# A nanobody against a bacterial methylated-DNA–protein-cysteine methyltransferase

The target, a bacterial methylated-DNA–protein-cysteine methyltransferase: MHHQGIGYYESPVGTLLIESQDDAITTVNFLKDIRRQPIVTPVITQCIEELDEYFYKGRKFFTVEIQLNGTDFQKRVWNELTTIPFGTTTSYEDIALRIGDIKSIRAVGVANGQNPIAIIVPCHRVIGKNGDLVGYGGGMDNKEWLLHHEGSLLKQLSLFD

The starting nanobody: QVQLVESGGGLVQAGGSLRLSCAASRRLSDLALVAWFRQAPGKEREFVAKIQIRSGITTYGDSVKGRFTISRDNAEYLVYLQMDSLKPEDTAVYYCAALERYNTYPPTEENYYWGQGTQVTVSS

A model of the two together, with the target as the first chain:
């Protein structure tokens, strides 16, 4: 029997739906539908606490266990995303190069947008080569907010002013 | 800034049991995780077990799953590795390692705090 968890976190970027399976987080996403019955497990509680620390207490790296479910290509992209440090950004082109397929830039962008575990897998840190905030599942306002929170958007604005 | 001291190693017959202790210089609530690793002569260091301090979730290496148990005590400074059904292949230096709760560095082994290690020898 698999142990499913369902929790919710009220964040500066909206309500986050958090799901887990077998002691690992499988979903952190912006709530778009009605709330389901919560099933709070220890990993859900840890995830909520680490998110709260990220938003309010200076956490820069997550330690909660995650499980990424998807195609081999999606998982290659998402695993590369986890290497992007707090307060920095990278481009879709750089991710494509890192996974060994520069021709895959468009597919990298699609996979980045399909990220099932927002913030912890930091898809918001991937931007256009010229600094464009291209697409984000939580909306561009939330992507801008997260980058500003991390200090990376402010650095970009300062360079262009 | 976290010091870790292992104890409880020694010589034990195959099939026997041993319990290792890891004493932390700070409260466990200041740590994100505590892990055990081991290194046999001529081999690379191997992950053995990990406990996430806040959630209590444990993870084990395939070679020890079902035989070893990681736990913490209520005194908030000690983590244990209970080793049952020991085999000669378990002979190694066992290291305790930890990561700070509010770590500002990537959570990789090079950023862990490490103990000095304790020898476990399993005779056949």
């Amino acid at each position: 029997m698999h142990h499913q968890g369902i929790g919710y976190y009220e964040s500066p970027v909206g309500t986050l739906l958090i799901e887990s399976q077998d002691d690992a987080i499988t979903t952190v996403n912006f709530l778009k539908d009605i709330r389901r019955q919560p099933i709070v497990t220890p990993v859900i509680t840890q995830c909520i606490e680490e998110l709260d620390e990220y938003f309010y207490k200076g956490r820069k790296f997550f330690t909660v266990e995650i499980q990424l479910n998807g195609t081999d290509f999606q998982k290659r992209v998402w695993n590369e995303l986890t290497t992007i440090p707090f307060g920095t950004t990278t481009s879709y082109e750089d991710i494509a190069l890192r996974i060994g397929d520069i021709k895959s830039i468009r597919a990298v962008g699609v996979a980045n947008g399909q990220n099932p575990i927002a913030i912890i897998v930091p898809c918001h840190r991937v931007i256009g080569k010229n600094g464009d905030l291209v697409g984000y599942g939580g909306g561009m306002d939330n992507k801008e907010w997260l980058l500003h929170h991390e200090g990376s958007l402010l650095k970009q604005l300062s360079l262009f002013d | 800034q976290v010091q870790l001291v292992e104890s409880g190693g020694g010589l034990v017959q195959a099939g026997g049991s041993l319990r290792l202790s890891c004493a932390a210089s700070r409260r466990l609530s200041d740590l994100a995780l505590v892990a055990w690793f081991r290194q046999a002569p001529g081999k690379e260091r191997e992950f053995v077990a990990k406990i996430q301090i806040r959630s209590g979730i444990t993870t084990y290496g395939d070679s020890v799953k079902g035989r070893f148990t990681i736990s913490r005590d209520n005194a908030e400074y000690l983590v244990y590795l209970q080793m049952d059904s020991l085999k000669p292949e378990d002979t190694a230096v066992y290291y305790c390692a930890a990561l700070e709760r509010y770590n500002t560095y990537p959570p990789t082994e090079e950023n862990y705090y490490w103990g000095q290690g304790t020898q476990v020898t399993v005779s056949s």

The site comprises a helical stretch of the target from Pro42 to Glu53, the following loop from Gly58 to Glu65, and Asp23 in another loop. Numbering is sequential along each chain and follows no antibody scheme. All structures and binding effects here are computed, not measured.

Each variant carries edits to the binder and is compared with the reference, the best design so far.

## The binder's CDR3 and CDR2 loops

N103G and Y105R together alter CDR3. The starting design cannot be placed reliably on the target, so the old residues have no assignable contacts. The predicted verdict is an improved binder, and it becomes the reference. Gly103 hydrogen-bonds, backbone to backbone, with target Lys60 and Phe61, while Arg105 only grazes Phe61. Glycine may let the main chains approach closely, although this variant cannot separate the edits.

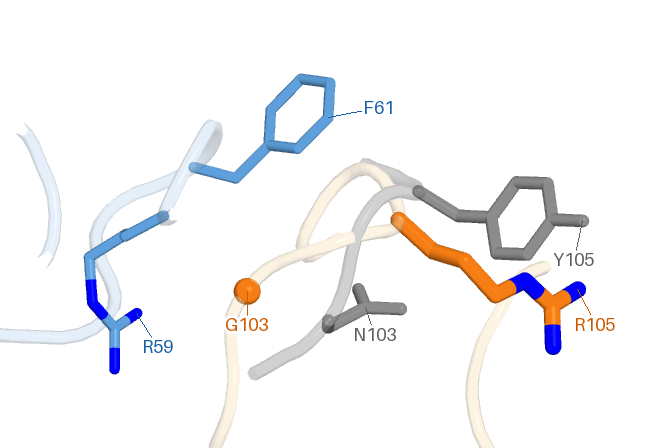
N103G and Y105R near target Arg59 and Phe61, with old side chains gray, new ones orange and target residues blue. Here and below, any dashes link polar atoms that lie close in one sampled model; the text goes by what most predictions agree on, which may be fewer bonds.

S55A removes a CDR2 hydroxyl from a serine that rests against target Pro42 and Gln46 and hydrogen-bonds to the latter. Relative to the reference, the variant is predicted to bind better, and the edit is kept. Ala55 retains only the Pro42 contact, and binder Gln52 loses its hydrogen bonds to target Gln46 and the Thr63 backbone. A methyl group may suit the nonpolar proline ring, but the contacts alone do not explain the gain.

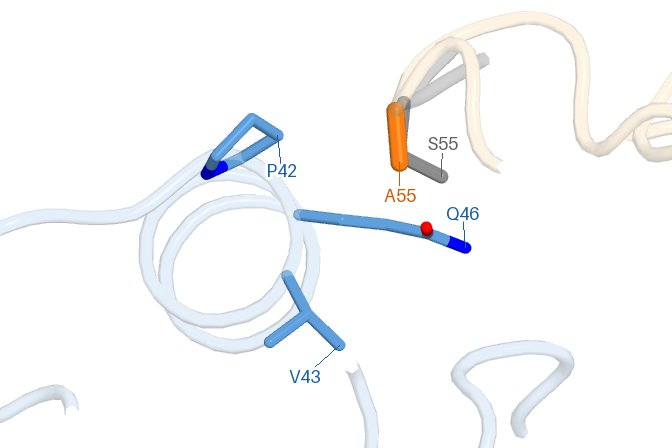
S55A beside target Pro42, Val43 and Gln46.

P107D replaces a CDR3 proline that lies against target Phe61. In the model, this variant binds less strongly than the reference. Asp107 merely brushes target Phe62 and Thr63. Binder Gln52 regains its hydrogen bonds, but these apparently cannot make up for losing a rigid, nonpolar partner for the aromatic ring.

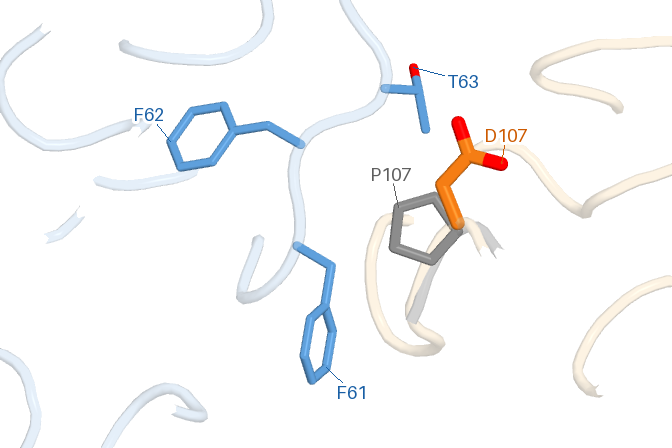
P107D with target Phe61, Phe62 and Thr63.

## The target's helix and its flanks

R54I and Y102R come together. Binder Arg54 forms salt bridges with target Glu49 and Glu53, close to the like-charged Arg59, which binder Tyr102 lightly touches. Predicted engagement of the target is greatly reduced, and no reliable pose remains. Isoleucine cannot pair with the glutamates, and Arg102 may be repelled by target Arg59; either could be responsible.

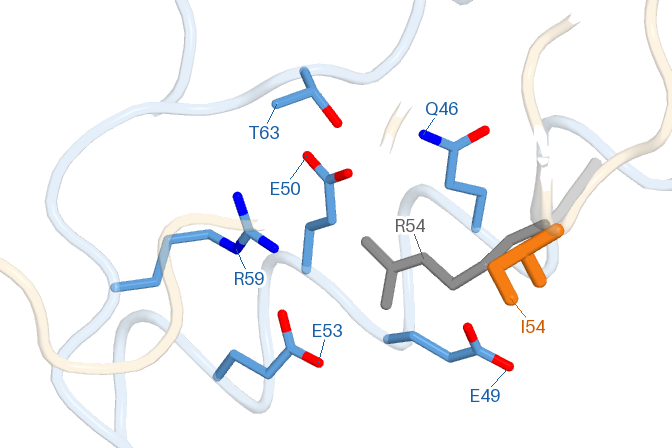
R54I laid onto the reference pose, near target Glu49, Glu50, Glu53 and Arg59.

K50R and L99F change a lysine that pairs with target Glu65 and a leucine that rests on target Thr63. The computed strength of binding shrinks sharply, and the model cannot settle on a placement. Both edits preserve chemical class but add bulk, so crowding at one position or both is plausible.

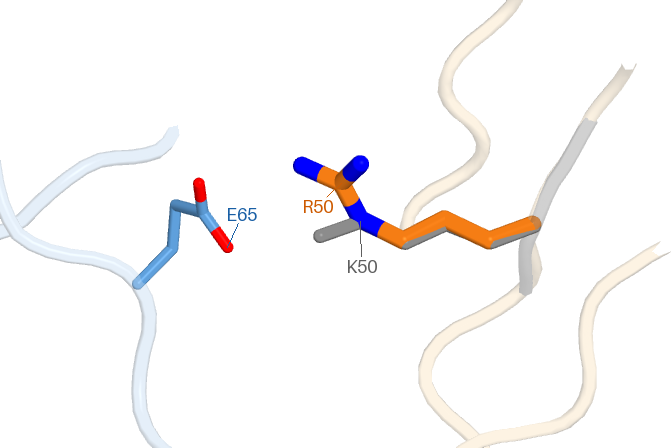
K50R laid onto the reference pose, beside target Glu65.

I57E and Y102M replace an isoleucine lying against target Asp23 and the tyrosine at the edge of target Arg59. The pair is predicted to underperform the reference by a wide margin, with no dependable pose. Glu57 would bring negative charge up to an aspartate, although the loss of the tyrosine may also matter.

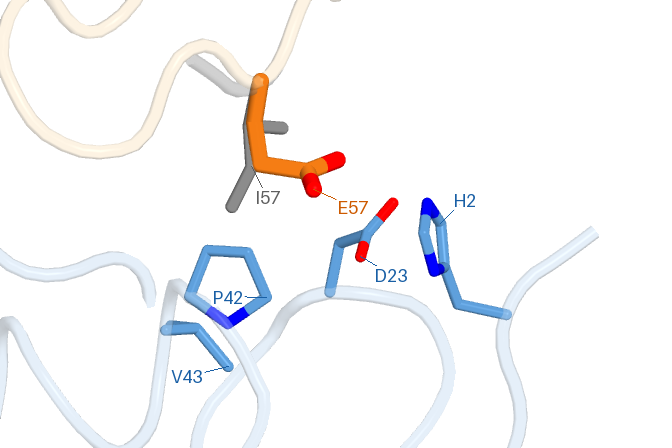
I57E laid onto the reference pose, with target His2, Asp23, Pro42 and Val43.

## Along the target's Gly58–Glu65 loop

Q52N shortens a glutamine in faint contact with target Gln46 and Glu65, while G103S adds a side chain to the glycine that bonds to the target backbone. The predicted verdict is an impaired binder. Asn52 hydrogen-bonds to target Gln46 and the Thr63 backbone, and binder Tyr102 to target Glu53, but Ser103 only skims Phe61. The lost main-chain pairing may outweigh these additions, though neither edit is tested alone here.

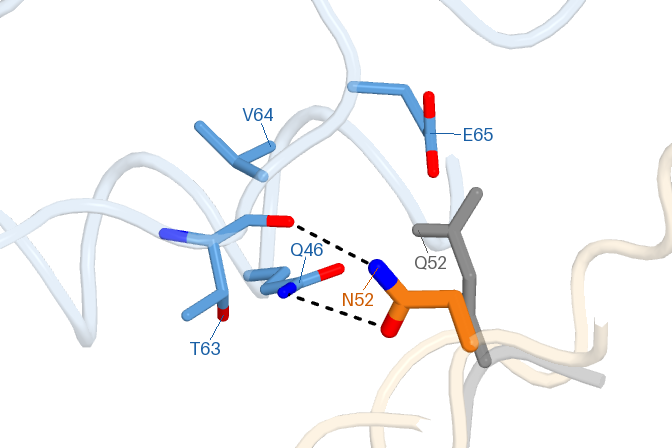
Q52N among target Gln46, Thr63, Val64 and Glu65.

R101K changes a CDR3 arginine that forms a salt bridge with target Glu53 and bonds through its backbone to target Arg59. The model expects worse binding than for the reference. Lys101 keeps the backbone bond but not the salt bridge, and binder Gly103 loses its main-chain pairing. Charge alone seems insufficient: arginine's reach and broad guanidinium group may hold the loop in position.

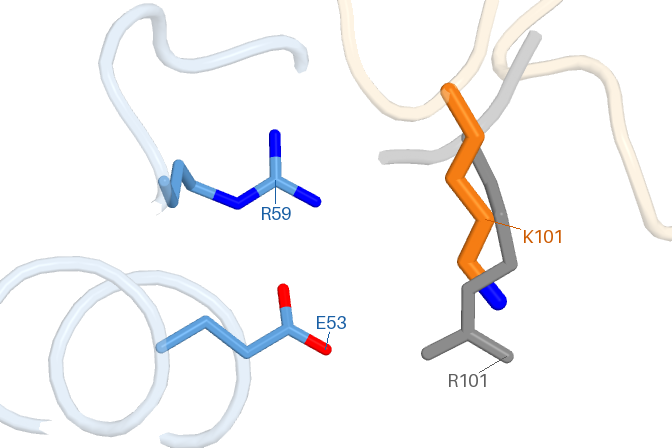
R101K with target Glu53 and Arg59.

A32E and R105T replace a CDR1 alanine resting on target Thr63 and the arginine that grazes target Phe61. This variant is computed to bind less strongly than the reference. Glu32 gains a salt bridge with target Arg59 and a hydrogen bond to Thr63, but also approaches target Glu50. Thr105 stays peripheral. Repulsion from Glu50 may cancel the new bonds, or the loss of Arg105 may be the cause.

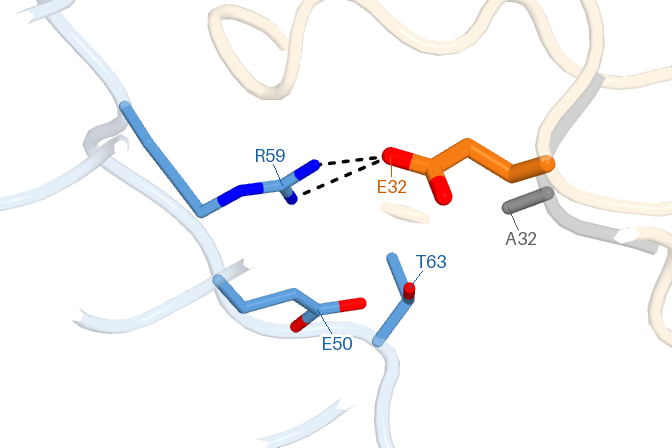
A32E near target Glu50, Arg59 and Thr63.

I57F enlarges the residue against target Asp23, and T104G strips a threonine that just reaches target Phe61. Modelled engagement falls far below that of the reference, leaving no trustworthy pose. The ring may fit poorly at position 57, or a second consecutive glycine may loosen CDR3 too much.

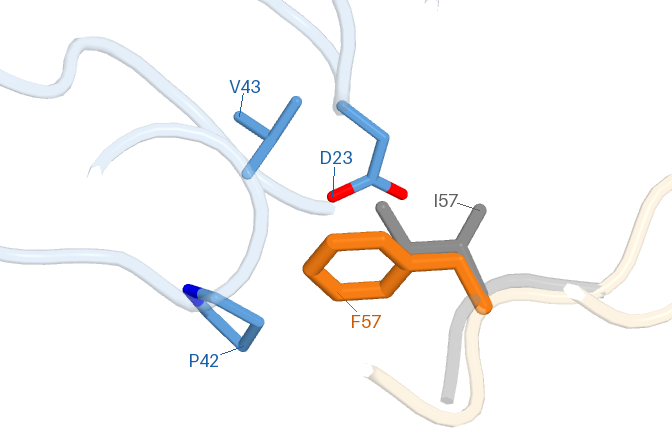
I57F laid onto the reference pose, with target Asp23, Pro42 and Val43.

## Around target Glu65

Q52L alone replaces the glutamine that lightly touches target Gln46 and Glu65. Predicted binding weakens greatly, and the binder can no longer be placed with confidence. So faint a contact does not readily explain so large a loss, but these polar surroundings probably call for a side chain that can hydrogen-bond.

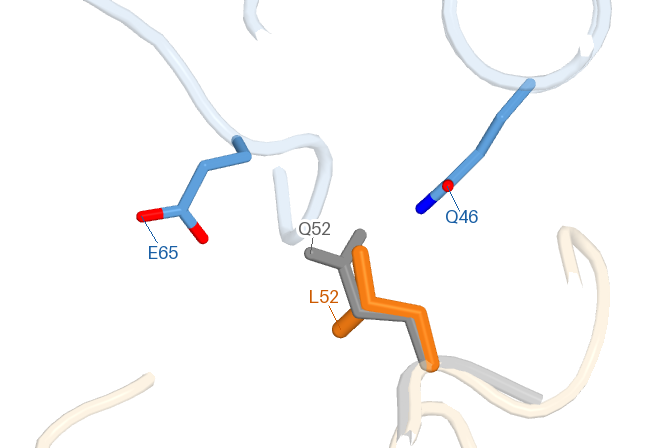
Q52L laid onto the reference pose, near target Gln46 and Glu65.

Q52R changes the same glutamine, and R54Y replaces the arginine paired with target Glu49 and Glu53. In prediction the variant roughly matches the reference, which stays in place. Arg52 forms a salt bridge with target Glu65 and bonds to the Asp23 backbone. Tyr54 lies along target Thr45, Gln46 and Glu49, hydrogen-bonding to the last. These gains may offset the loss of the Arg54 salt bridges and the Gly103 pairing.

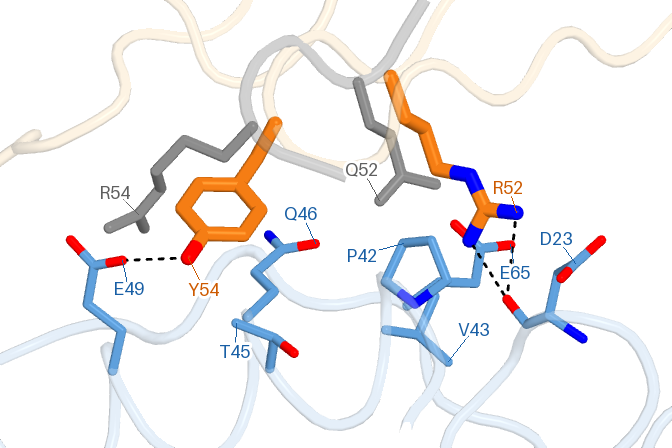
Q52R and R54Y with target Asp23, Gln46, Glu49 and Glu65.

T59I in CDR2 and E100D in CDR3 alter residues that have no lasting contact with the target. The predicted verdict is an improved binder, and both edits pass into the reference. Ile59 packs against target Glu65, and binder Gln52 recovers its bond to the target's Thr63 backbone. Asp100 still makes no steady contact. The added packing is the visible explanation, but an indirect effect of Asp100 on loop shape cannot be excluded.

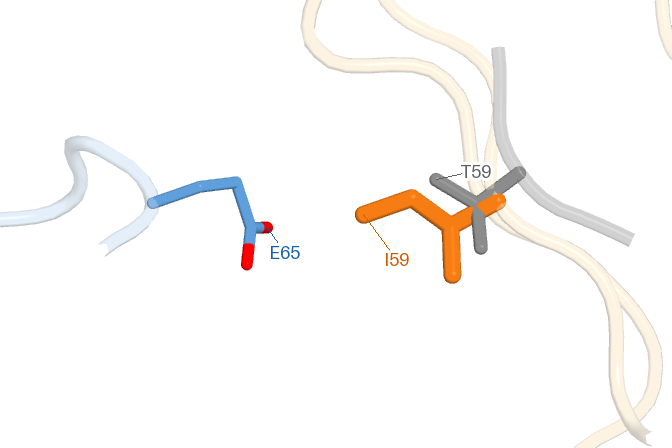
T59I beside target Glu65.

## The helix face and target Phe61

R54Y now comes alone, replacing an arginine that in this reference pairs with target Glu49, Glu50 and Glu53. The variant is predicted to bind worse. Tyr54 again lies along the helix and bonds to target Glu49, but a neutral ring seems a poor substitute for the salt bridges. Arg52 may therefore have compensated earlier, although the backgrounds differ.

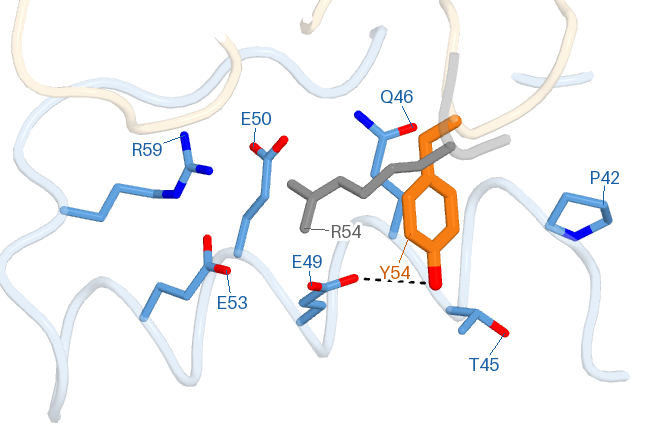
R54Y with target Thr45, Gln46, Glu49, Glu50 and Glu53.

G103N restores the original asparagine where glycine bonds to the backbone of target Lys60 and Phe61. This variant binds far less strongly in the model. Asn103 hardly reaches Phe61, and binder Arg54 loses its bridges to target Glu50 and Glu53. Together with the serine variant, this suggests that a side chain here obstructs main-chain pairing, and that glycine contributed to the initial gain.

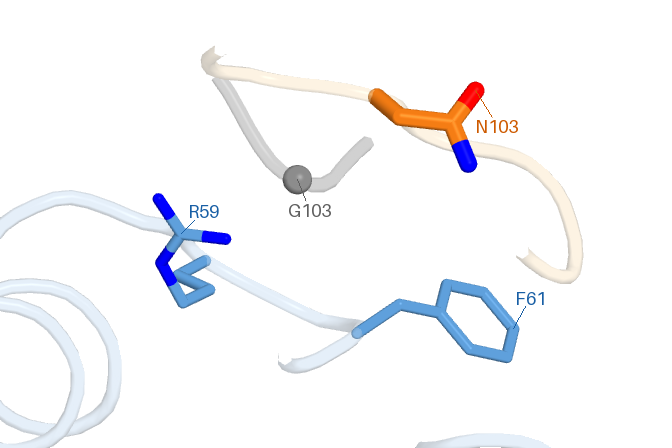
G103N near target Arg59 and Phe61.

T104L replaces a threonine in glancing contact with target Gly58 and Phe61. Predicted engagement is comparable to that of the reference, and the edit is not kept. Leu104 touches the same residues just as lightly, so its extra nonpolar surface probably finds little to cover.

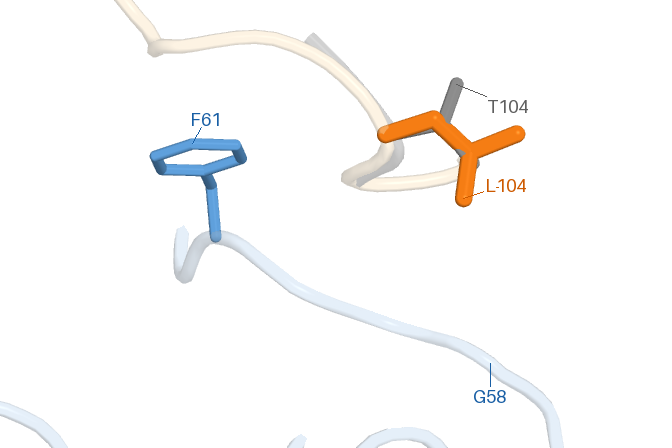
T104L with target Gly58 and Phe61.

R54N puts a short, neutral amide in place of the arginine facing the target's helical glutamates. The computed strength of binding declines. Asn54 rests on target Gln46 and hydrogen-bonds to Glu49, but forms no salt bridge. As with tyrosine, a hydrogen bond apparently cannot replace positive charge here.

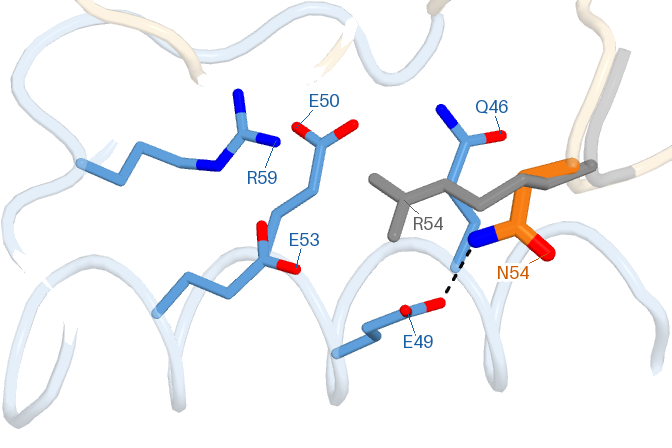
R54N with target Gln46, Glu49, Glu50 and Glu53.

## The whole interface

The best design carries S55A, T59I, E100D, N103G and Y105R. It is predicted to bind far better than the start, with moderate confidence in the modelled interface.

Its sequence: QVQLVESGGGLVQAGGSLRLSCAASRRLSDLALVAWFRQAPGKEREFVAKIQIRAGITIYGDSVKGRFTISRDNAEYLVYLQMDSLKPEDTAVYYCAALDRYGTRPPTEENYYWGQGTQVTVSS

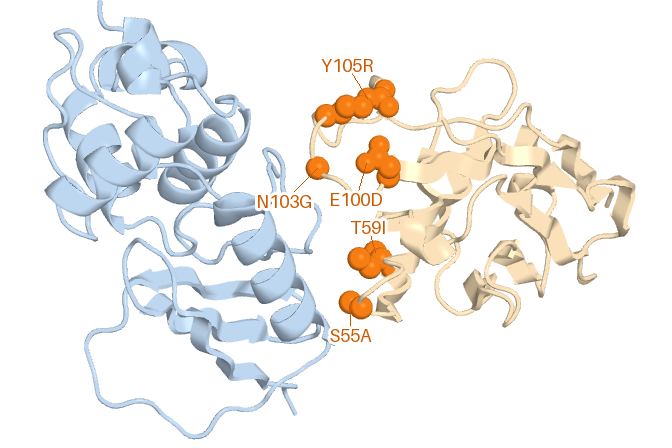
The final complex, with the target pale blue, the binder pale orange and side chains that differ from the start as orange spheres.

The predictions favor a binder that meets the target's glutamates with positive charge: Arg54 at Glu49, Glu50 and Glu53, Arg101 at Glu53, and Lys50 at Glu65. They also favor glycine at binder position 103, for main-chain pairing with target Lys60 and Phe61, and a hydrogen-bonding side chain at position 52.

Compact nonpolar residues complete the modelled interface. Binder Pro106 and Pro107 meet target Phe61, Ala55 meets Pro42, Ile57 meets Asp23 and Val43, Ala32 meets Thr63, and Ile59 meets Glu65. Position 104 tolerates either threonine or leucine.

The predictions argue against a side chain at binder position 103, a neutral residue at 54 without compensation, lysine at 101, leucine at 52 and aspartate at 107. Acidic residues at 32 or 57, and added bulk at 50, 57 or 99, are also suspect, though these appear only in paired edits.